# Design review: a minibinder against cofilin

The target is cofilin from saccharomyceta.

Target sequence: MLDNPVLIEPVSRSGVTVNDEALTAFNELKLGRKTKYIIFALNDSKTEIVVSSTSNSESYDDFLADLPENDCRYAIYDFEYETASGEGKRSKIVFYTWSPDTAPIRPKMVYASSKDSLRRALTGISADIQGTDFSEVAYDTILEKVSRGAGSH

Starting binder: SVEPFRGMSEGELRRLLRRLIRMARGLMAELRGLGELTNEDRAAIKLVKEVRREPDLTLIERVARMDFLVFKLRELVREARRRKAAAEGAAQ

Here is the predicted structure of the unmutated complex.
């Protein structure tokens, strides 16, 4: 049997679980109820992904204000935009990994290794955004990605 | 998690770390050669550099985090290969 110089299978995945409230909030957003965006965080012991806040604000600036400058989050935004042709509004569910460059390395690694746990629980995500600074999650940046059909038609 | 690496000697951990760094470099080079980097690609590359440079990580933490990043980079390379193959098939 040939020896593999790197571990054949990764063993460093986190065992983080997803709180049921996260799934409930996400489903309400998908159904178009009174939730426009959700902010998720790991709990203090880094064992569980929980809802940090929800909002029905239609202001994207309010969403950005809820992203901490020096800490990590996950988020979901029900992103509404006008098509380039002016055929009306479209809506895409956008998933964010907010991992700003100014956050400490330990939370950045825990959020990176925990992302799959949350993503596997959430269905119907149209775009998956990695944000390391506010320019990468700015309205116009996301608009360009979702209107170009990133991850869909 | 550091748990899978508990019980390894300092020498074994350093040897494994050097191997993981070499693999990460190869994967990052392959990723750059497969097309334009995505934001997720760039974020993973930044984390590799940060894990290598951070003075506050213990040796076993550095090994565990680099092990995850090698796994993540392999996923990113597979996705980049699929995108490239799809683009070449569509160009026919």
């Amino acid at each position: 049997m040939l020896d593999n110089p790197v571990l054949i299978e990764p063993v460093s995945r986190s065992g983080v679980t997803v709180n049921d409230e996260a799934l409930t909030a996400f489903n309400e957003l998908k159904l178009g109820r009174k939730t426009k965006y959700i902010i998720f965080a790991l709990n203090d012991s880094k064992t569980e992904i929980v809802v940090s806040s929800t909002s029905n604000s239609e202001s994207y600036d309010d969403f950005l204000a809820d992203l901490p400058e020096n800490d990590c989050r996950y988020a979901i935004y029900d992103f509404e935009y006008e098509t380039a042709s002016g055929e009306g509004k479209r809506s895409k569910i956008v998933f964010y990994t907010w991992s700003p460059d100014t956050a400490p390395i330990r939370p950045k690694m825990v959020y990176a290794s925990s992302k799959d746990s949350l993503r596997r629980a959430l269905t119907g995500i149209s775009a998956d955004i990695q944000g390391t600074d506010f320019s990468e999650v700015a309205y116009d940046t996301i608009l360009e990605k979702v209107s170009r059909g990133a991850g869909s038609h | 998690s550091v748990e899978p690496f508990r019980g390894m000697s300092e020498g074994e951990l350093r040897r494994l770390l050097r191997r993981l760094i070499r693999m990460a470099r190869g994967l990052m080079a392959e990723l750059r050669g497969l097309g334009e980097l995505t934001n997720e690609d760039r974020a993973a590359i930044k984390l590799v550099k940060e894990v290598r440079r951070e003075p506050d990580l213990t040796l076993i933490e550095r090994v565990a985090r680099m092990d995850f990043l090698v796994f993540k980079l392999r996923e990113l390379v597979r996705e980049a290969r699929r995108r490239k193959a799809a683009a070449e098939g569509a160009a026919q």

All structures and effects here come from computational prediction, and none has been confirmed by experiment.

## Helices 2 and 3 and the loop between them

The first variant combines E40A, A64V and E75N. Binder E40, in helix 2, forms a salt bridge with target K115, while A64 and E75, in helix 3, have no steady partners. The variant is far inferior to the start by the score and is dropped. It cannot be placed on the target with confidence, and the damage cannot be assigned to any one substitution.

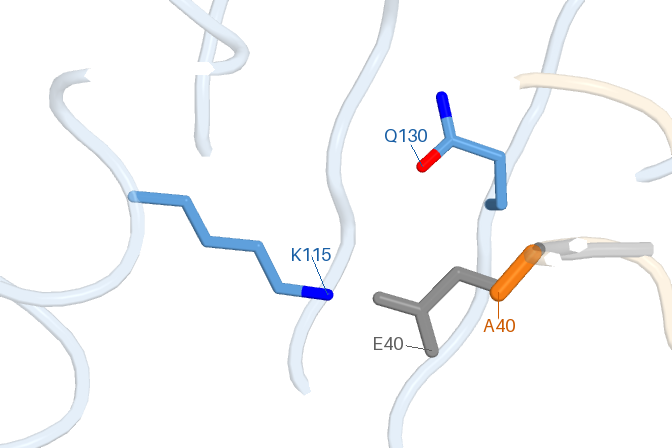
E40A overlaid on the earlier pose near K115 and Q130, with the old side chain in gray, the new one in orange and target residues in blue. These views use one predicted model apiece and draw its polar contacts as dashes; only those that persist from model to model count as bonds in the text.

The next variant carries E40D, L47H and R65A. Besides the E40 bridge, these affect L47 in helix 2, which rests against target K108 and M109, and R65 in helix 3, which lies on target M109 close to the positive R106. The modelled interaction gets much stronger, and this becomes the current lead. D40 only grazes target Q130, H47 and A65 each keep contact with M109, and binder L57 now reaches target I105. Relief of repulsion between the two arginines is a plausible cause, though this variant does not isolate it.

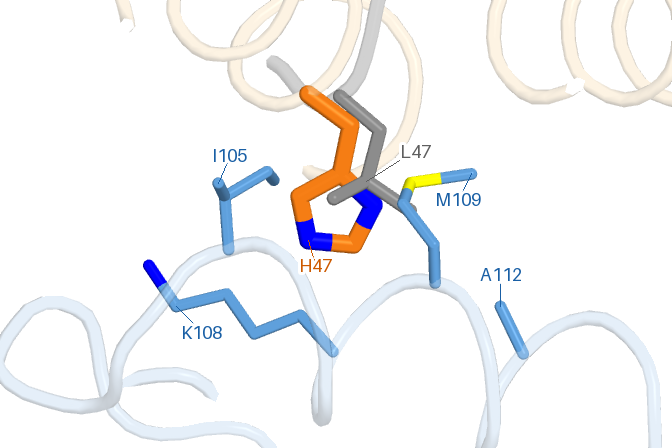
L47H beside target I105, K108, M109 and A112.

L57Q alters the loop between helices 2 and 3, where the leucine sits against target I105 and R106. The result is far inferior to the current lead, with no reliable binding arrangement. Leucine probably covers the greasy parts of those two side chains in a way that a polar amide cannot.

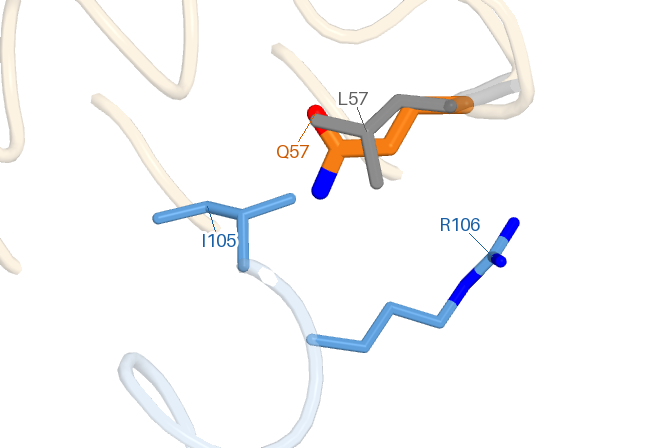
L57Q overlaid on the earlier pose beside target I105 and R106.

## Around the target's N-terminal loop

D67I replaces a helix 3 aspartate that brushes target V6 and L7. The modelled interaction weakens, so D67 stays. I67 packs against target V11, as does binder F5, and binder K46 settles against target D101, but L57 loses target I105. Hydrophobic contact gained here may come at the expense of the fit elsewhere.

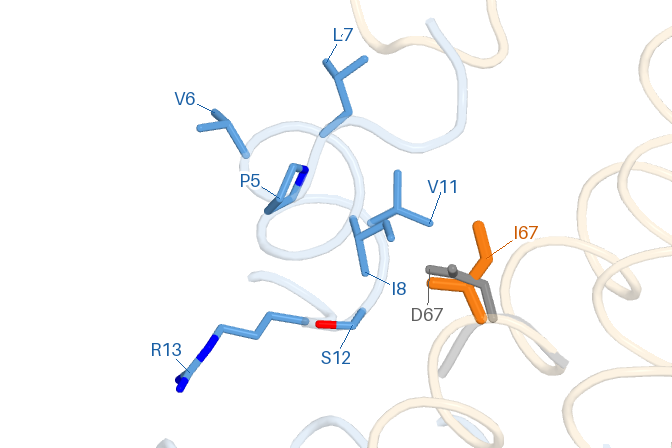
D67I beside target P5 to I8 and V11 to R13.

P4S, F5Y and R15Q change two residues in the binder's opening loop and one in helix 1, none with a steady target contact in the current lead. By the score, the variant is inferior and is set aside. Y5 just reaches target S12, and S4 and Q15 find no lasting partner. These contacts do not explain the decline.

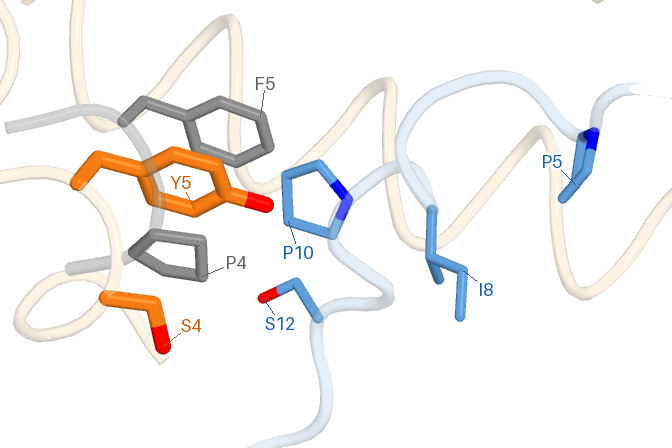
F5Y and P4S near target P5, I8, P10 and S12.

M8S shortens another residue of that loop with no regular target partner. The score is essentially unchanged, and the current lead stands. Serine makes no steady contact either, suggesting that the methionine contributes little to the interface.

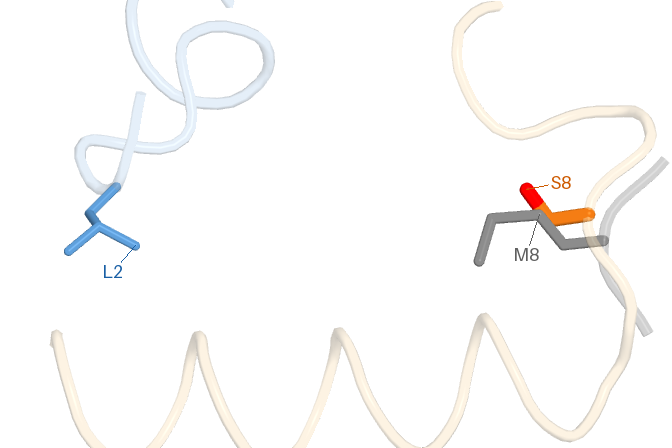
M8S near target L2.

## The helix bearing target M109

F68V acts on helix 3, where the phenylalanine spans target M109, A112 and S113. The modelled interaction becomes much weaker, and F68 is retained. Valine still meets A112 and S113 but falls short of M109. The ring probably supplies the reach to cover this patch, and a β-branched residue is also less comfortable in a helix.

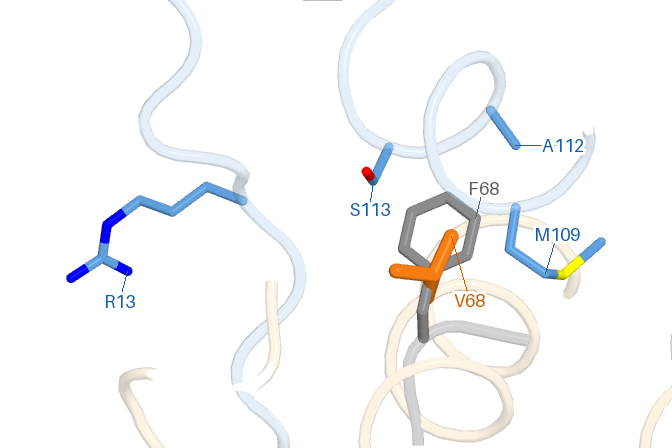
F68V among target R13, M109, A112 and S113.

M8F puts a ring in place of the binder's loop methionine, which has no steady target contact. This variant ranks as inferior and is not kept. F8 finds no partner, although binder D67 gains a hydrogen bond to target S12. Since serine is tolerated, the rigid ring may disturb the loop, but the contacts offer no clear reason.

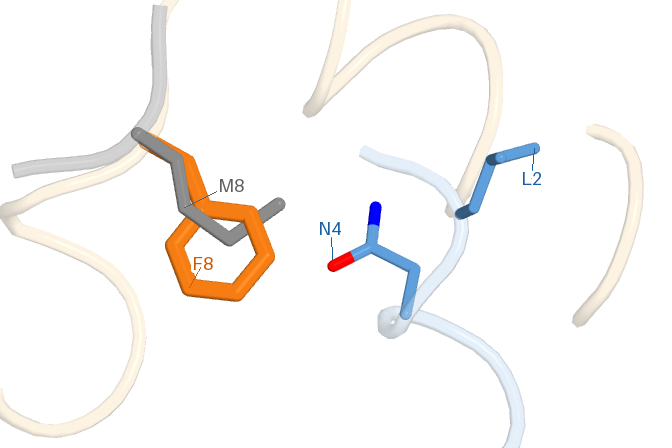
M8F near target L2 and N4.

N39Q, H47F and E54P arrive together. In helix 2, N39 lightly touches target Q130, E136 and K145, and H47 lies on target M109, while E54 in the following loop rests on target I105. The combination is far inferior by the score and is discarded. Q39 hydrogen-bonds to K145 and the backbone of Q130 and E136, F47 covers I105, K108 and M109, and binder F71 meets target P10. However, P54 loses I105, binder V51 loses I105 and M109, and F68 loses M109. The larger ring or the proline may displace these neighbours, outweighing the new contacts.

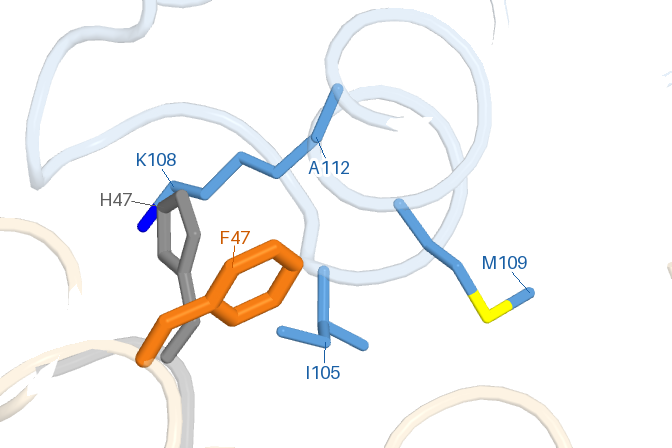
H47F beside target I105, K108, M109 and A112.

A65Y enlarges the helix 3 alanine that touches target M109. The modelled interaction strengthens, making this the current lead. Tyrosine lies against both R106 and M109, and binder N39 now packs against target E136. The ring likely fills the space beside R106 without bringing back a positive charge.

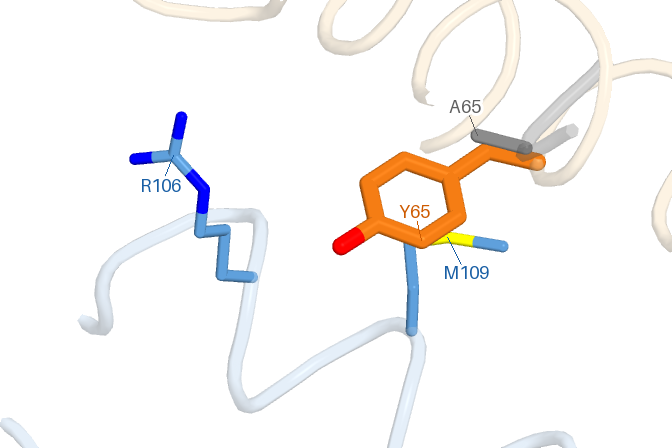
A65Y against target R106 and M109.

## Helix 1 and positions across the binding face

R19I, Y65F and V70F are tested together. R19 in helix 1 leans on target P5, Y65 covers target R106 and M109, and V70 in helix 3 has no steady partner. The variant is inferior to the current lead and goes no further. F65 keeps both contacts, I19 moves to target L2, binder M23 picks up P5, and F70 finds nothing steady. The contacts do not reveal which change is responsible.

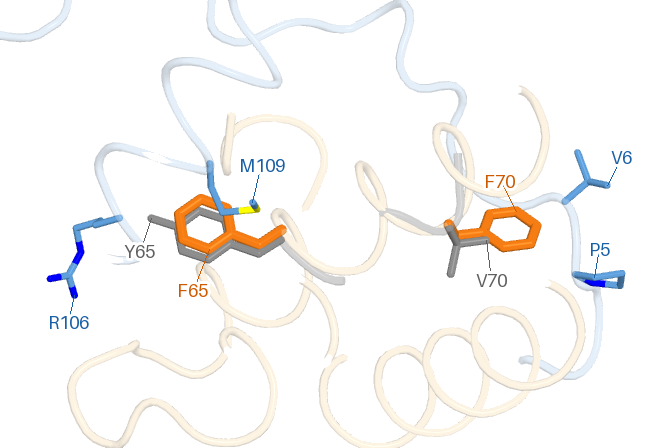
Y65F and V70F with target P5, V6, R106 and M109.

D40E restores the original glutamate where the binder's aspartate skims target Q130. The modelled interaction holds about level, so D40 remains. The salt bridge to target K115 returns, but apparently earns little, as is common for charge pairs exposed to water.

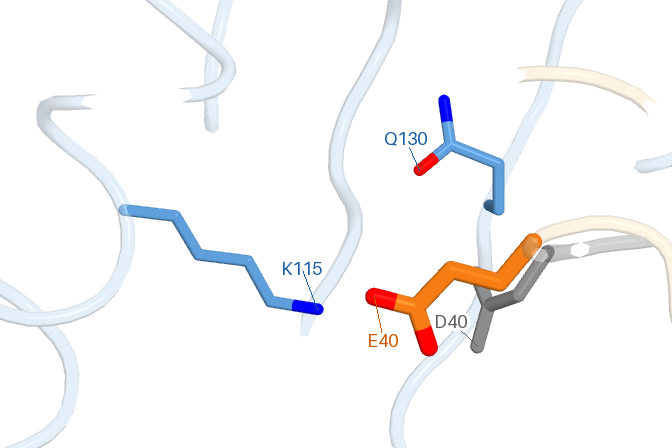
D40E near target K115 and Q130.

R19E, E50P and V51T affect the arginine on target P5 and two helix 2 residues. E50 lies on target I105 and forms a salt bridge with target K108, while V51 touches I105 and M109. The variant proves far inferior and is dropped, with no dependable placement on the target. Proline could break the helix and threonine adds polarity to a greasy patch, but neither effect can be separated from the charge reversal at 19.

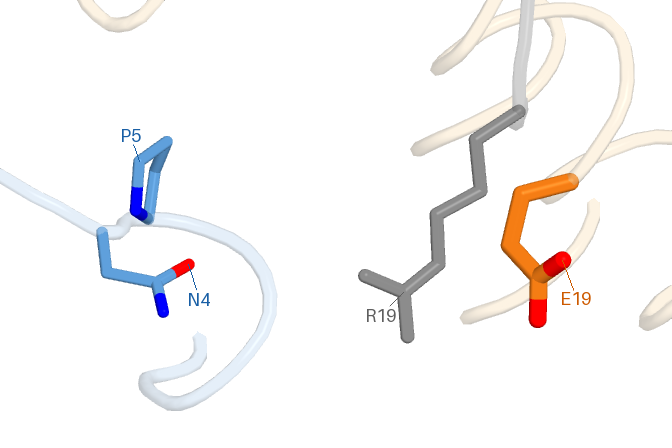
R19E near target N4 and P5.

L13K places a charge in helix 1, at a leucine with no steady target contact. The score scarcely moves, and the current lead is kept. Lysine makes no contact either, consistent with a position away from the interface.

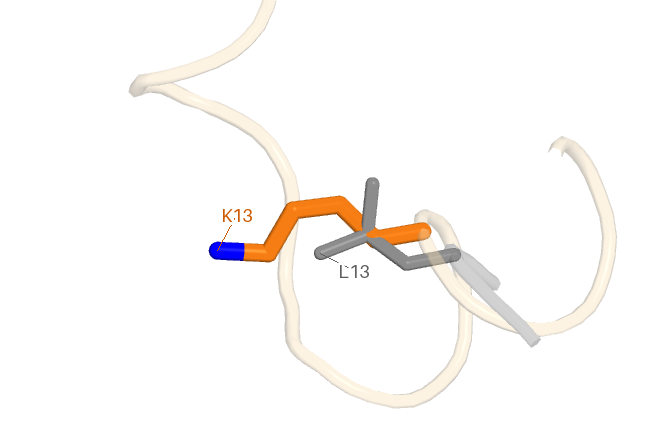
L13K, with no target residue close enough to be drawn.

Y65M swaps out the binder ring lying on target R106 and M109. The two designs are comparable by the score, and tyrosine stays. Methionine reaches the same pair, suggesting that uncharged bulk matters more here than aromaticity or a hydroxyl.

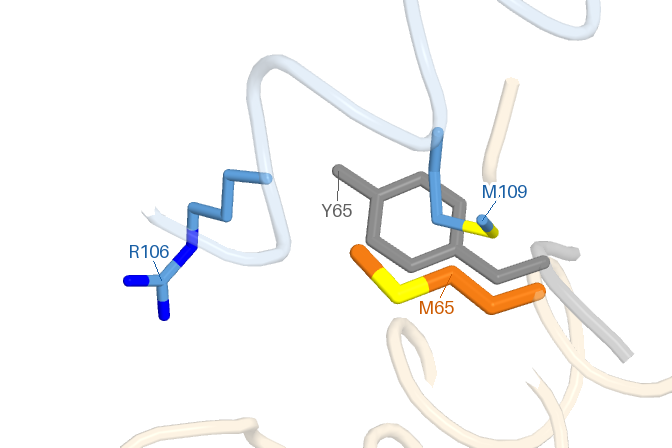
Y65M against target R106 and M109.

N39S, E50W and Y65D replace the binder's contacts with target E136, with I105 and K108, and with R106 and M109, respectively. The variant is far inferior, cannot be positioned reliably and is not adopted. Losing the K108 bridge, crowding I105 and putting a charge beside M109 could each contribute.

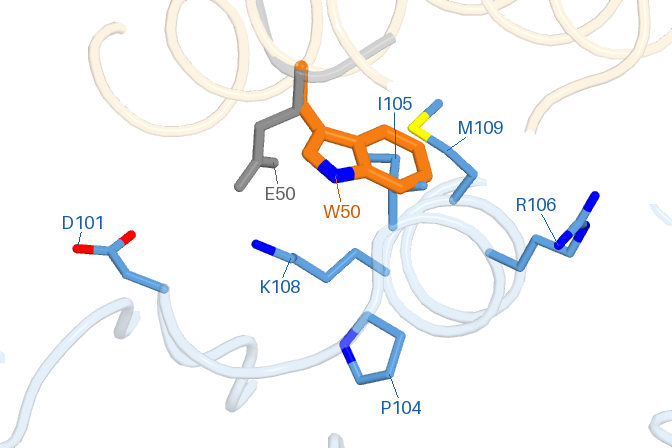
E50W overlaid on the earlier pose near target D101, P104, I105, R106, K108 and M109.

M8L offers leucine in place of the loop methionine, still without a steady target partner. There is no appreciable change by the score, and M8 is retained. Leucine also makes no lasting contact, so this position seems to tolerate small or aliphatic residues.

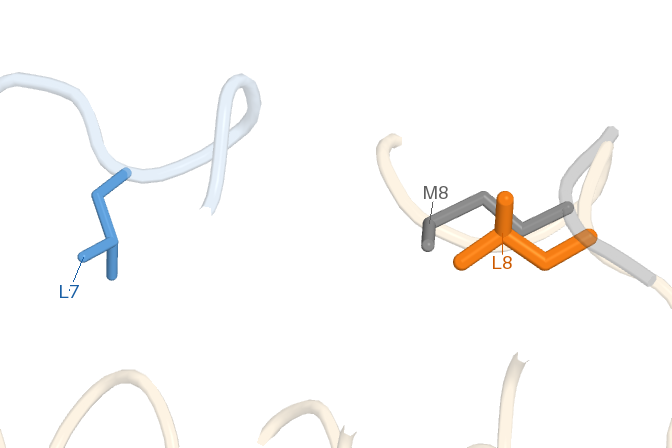
M8L near target L7.

H47L returns the starting leucine to helix 2, where histidine touches target M109. This variant is superior by the score and becomes the current lead. L47 packs against both K108 and M109. Binder P4 and F5 also settle on target V11, and binder S1 forms a backbone hydrogen bond with target S12. Leucine probably suits the methionine and the lysine's hydrocarbon stem better than a polar ring does.

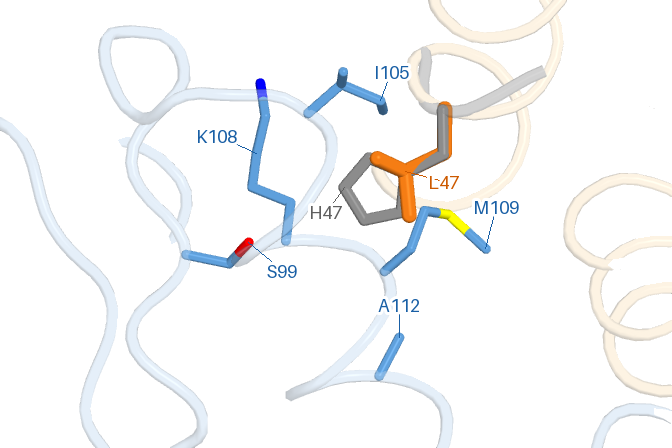
H47L beside target S99, I105, K108, M109 and A112.

## The interface as a whole

The H47L variant is the best design overall, far superior to the start by the score and with a confidently predicted interface.

Final binder: SVEPFRGMSEGELRRLLRRLIRMARGLMAELRGLGELTNDDRAAIKLVKEVRREPDLTLIERVAYMDFLVFKLRELVREARRRKAAAEGAAQ

It differs from the start only by E40D and R65Y. Because position 40 accepts either acid about equally, most of the predicted gain probably comes from position 65.

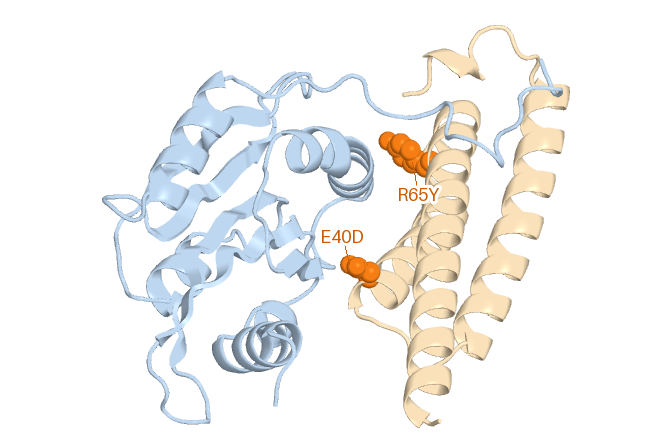
The final complex, with the target in pale blue, the binder in pale orange and side chains that differ from the start as orange spheres.

The predictions favor hydrophobic cover over target I105, R106, K108, M109, A112 and S113. Single substitutions support leucine at binder positions 47 and 57, the reach of phenylalanine at 68, and a sizeable uncharged residue such as tyrosine or methionine at 65. Binder V51 and L69 complete this patch, bordered by salt bridges from binder K46, E50 and E61 to target D101, K108 and R106, though none of these five is tested alone.

Along the target's N-terminal loop, the predictions prefer aspartate to isoleucine at binder 67, which in the final model hydrogen-bonds to target V11 and S12. Binder positions 13 and 40 tolerate the changes tried singly, and 8 accepts serine or leucine but not phenylalanine. The predictions argue against a polar residue at 57, a small one at 68 and, less directly, a positive charge at 65 facing target R106. They also caution against adding contacts that cost existing packing on target I105 and M109.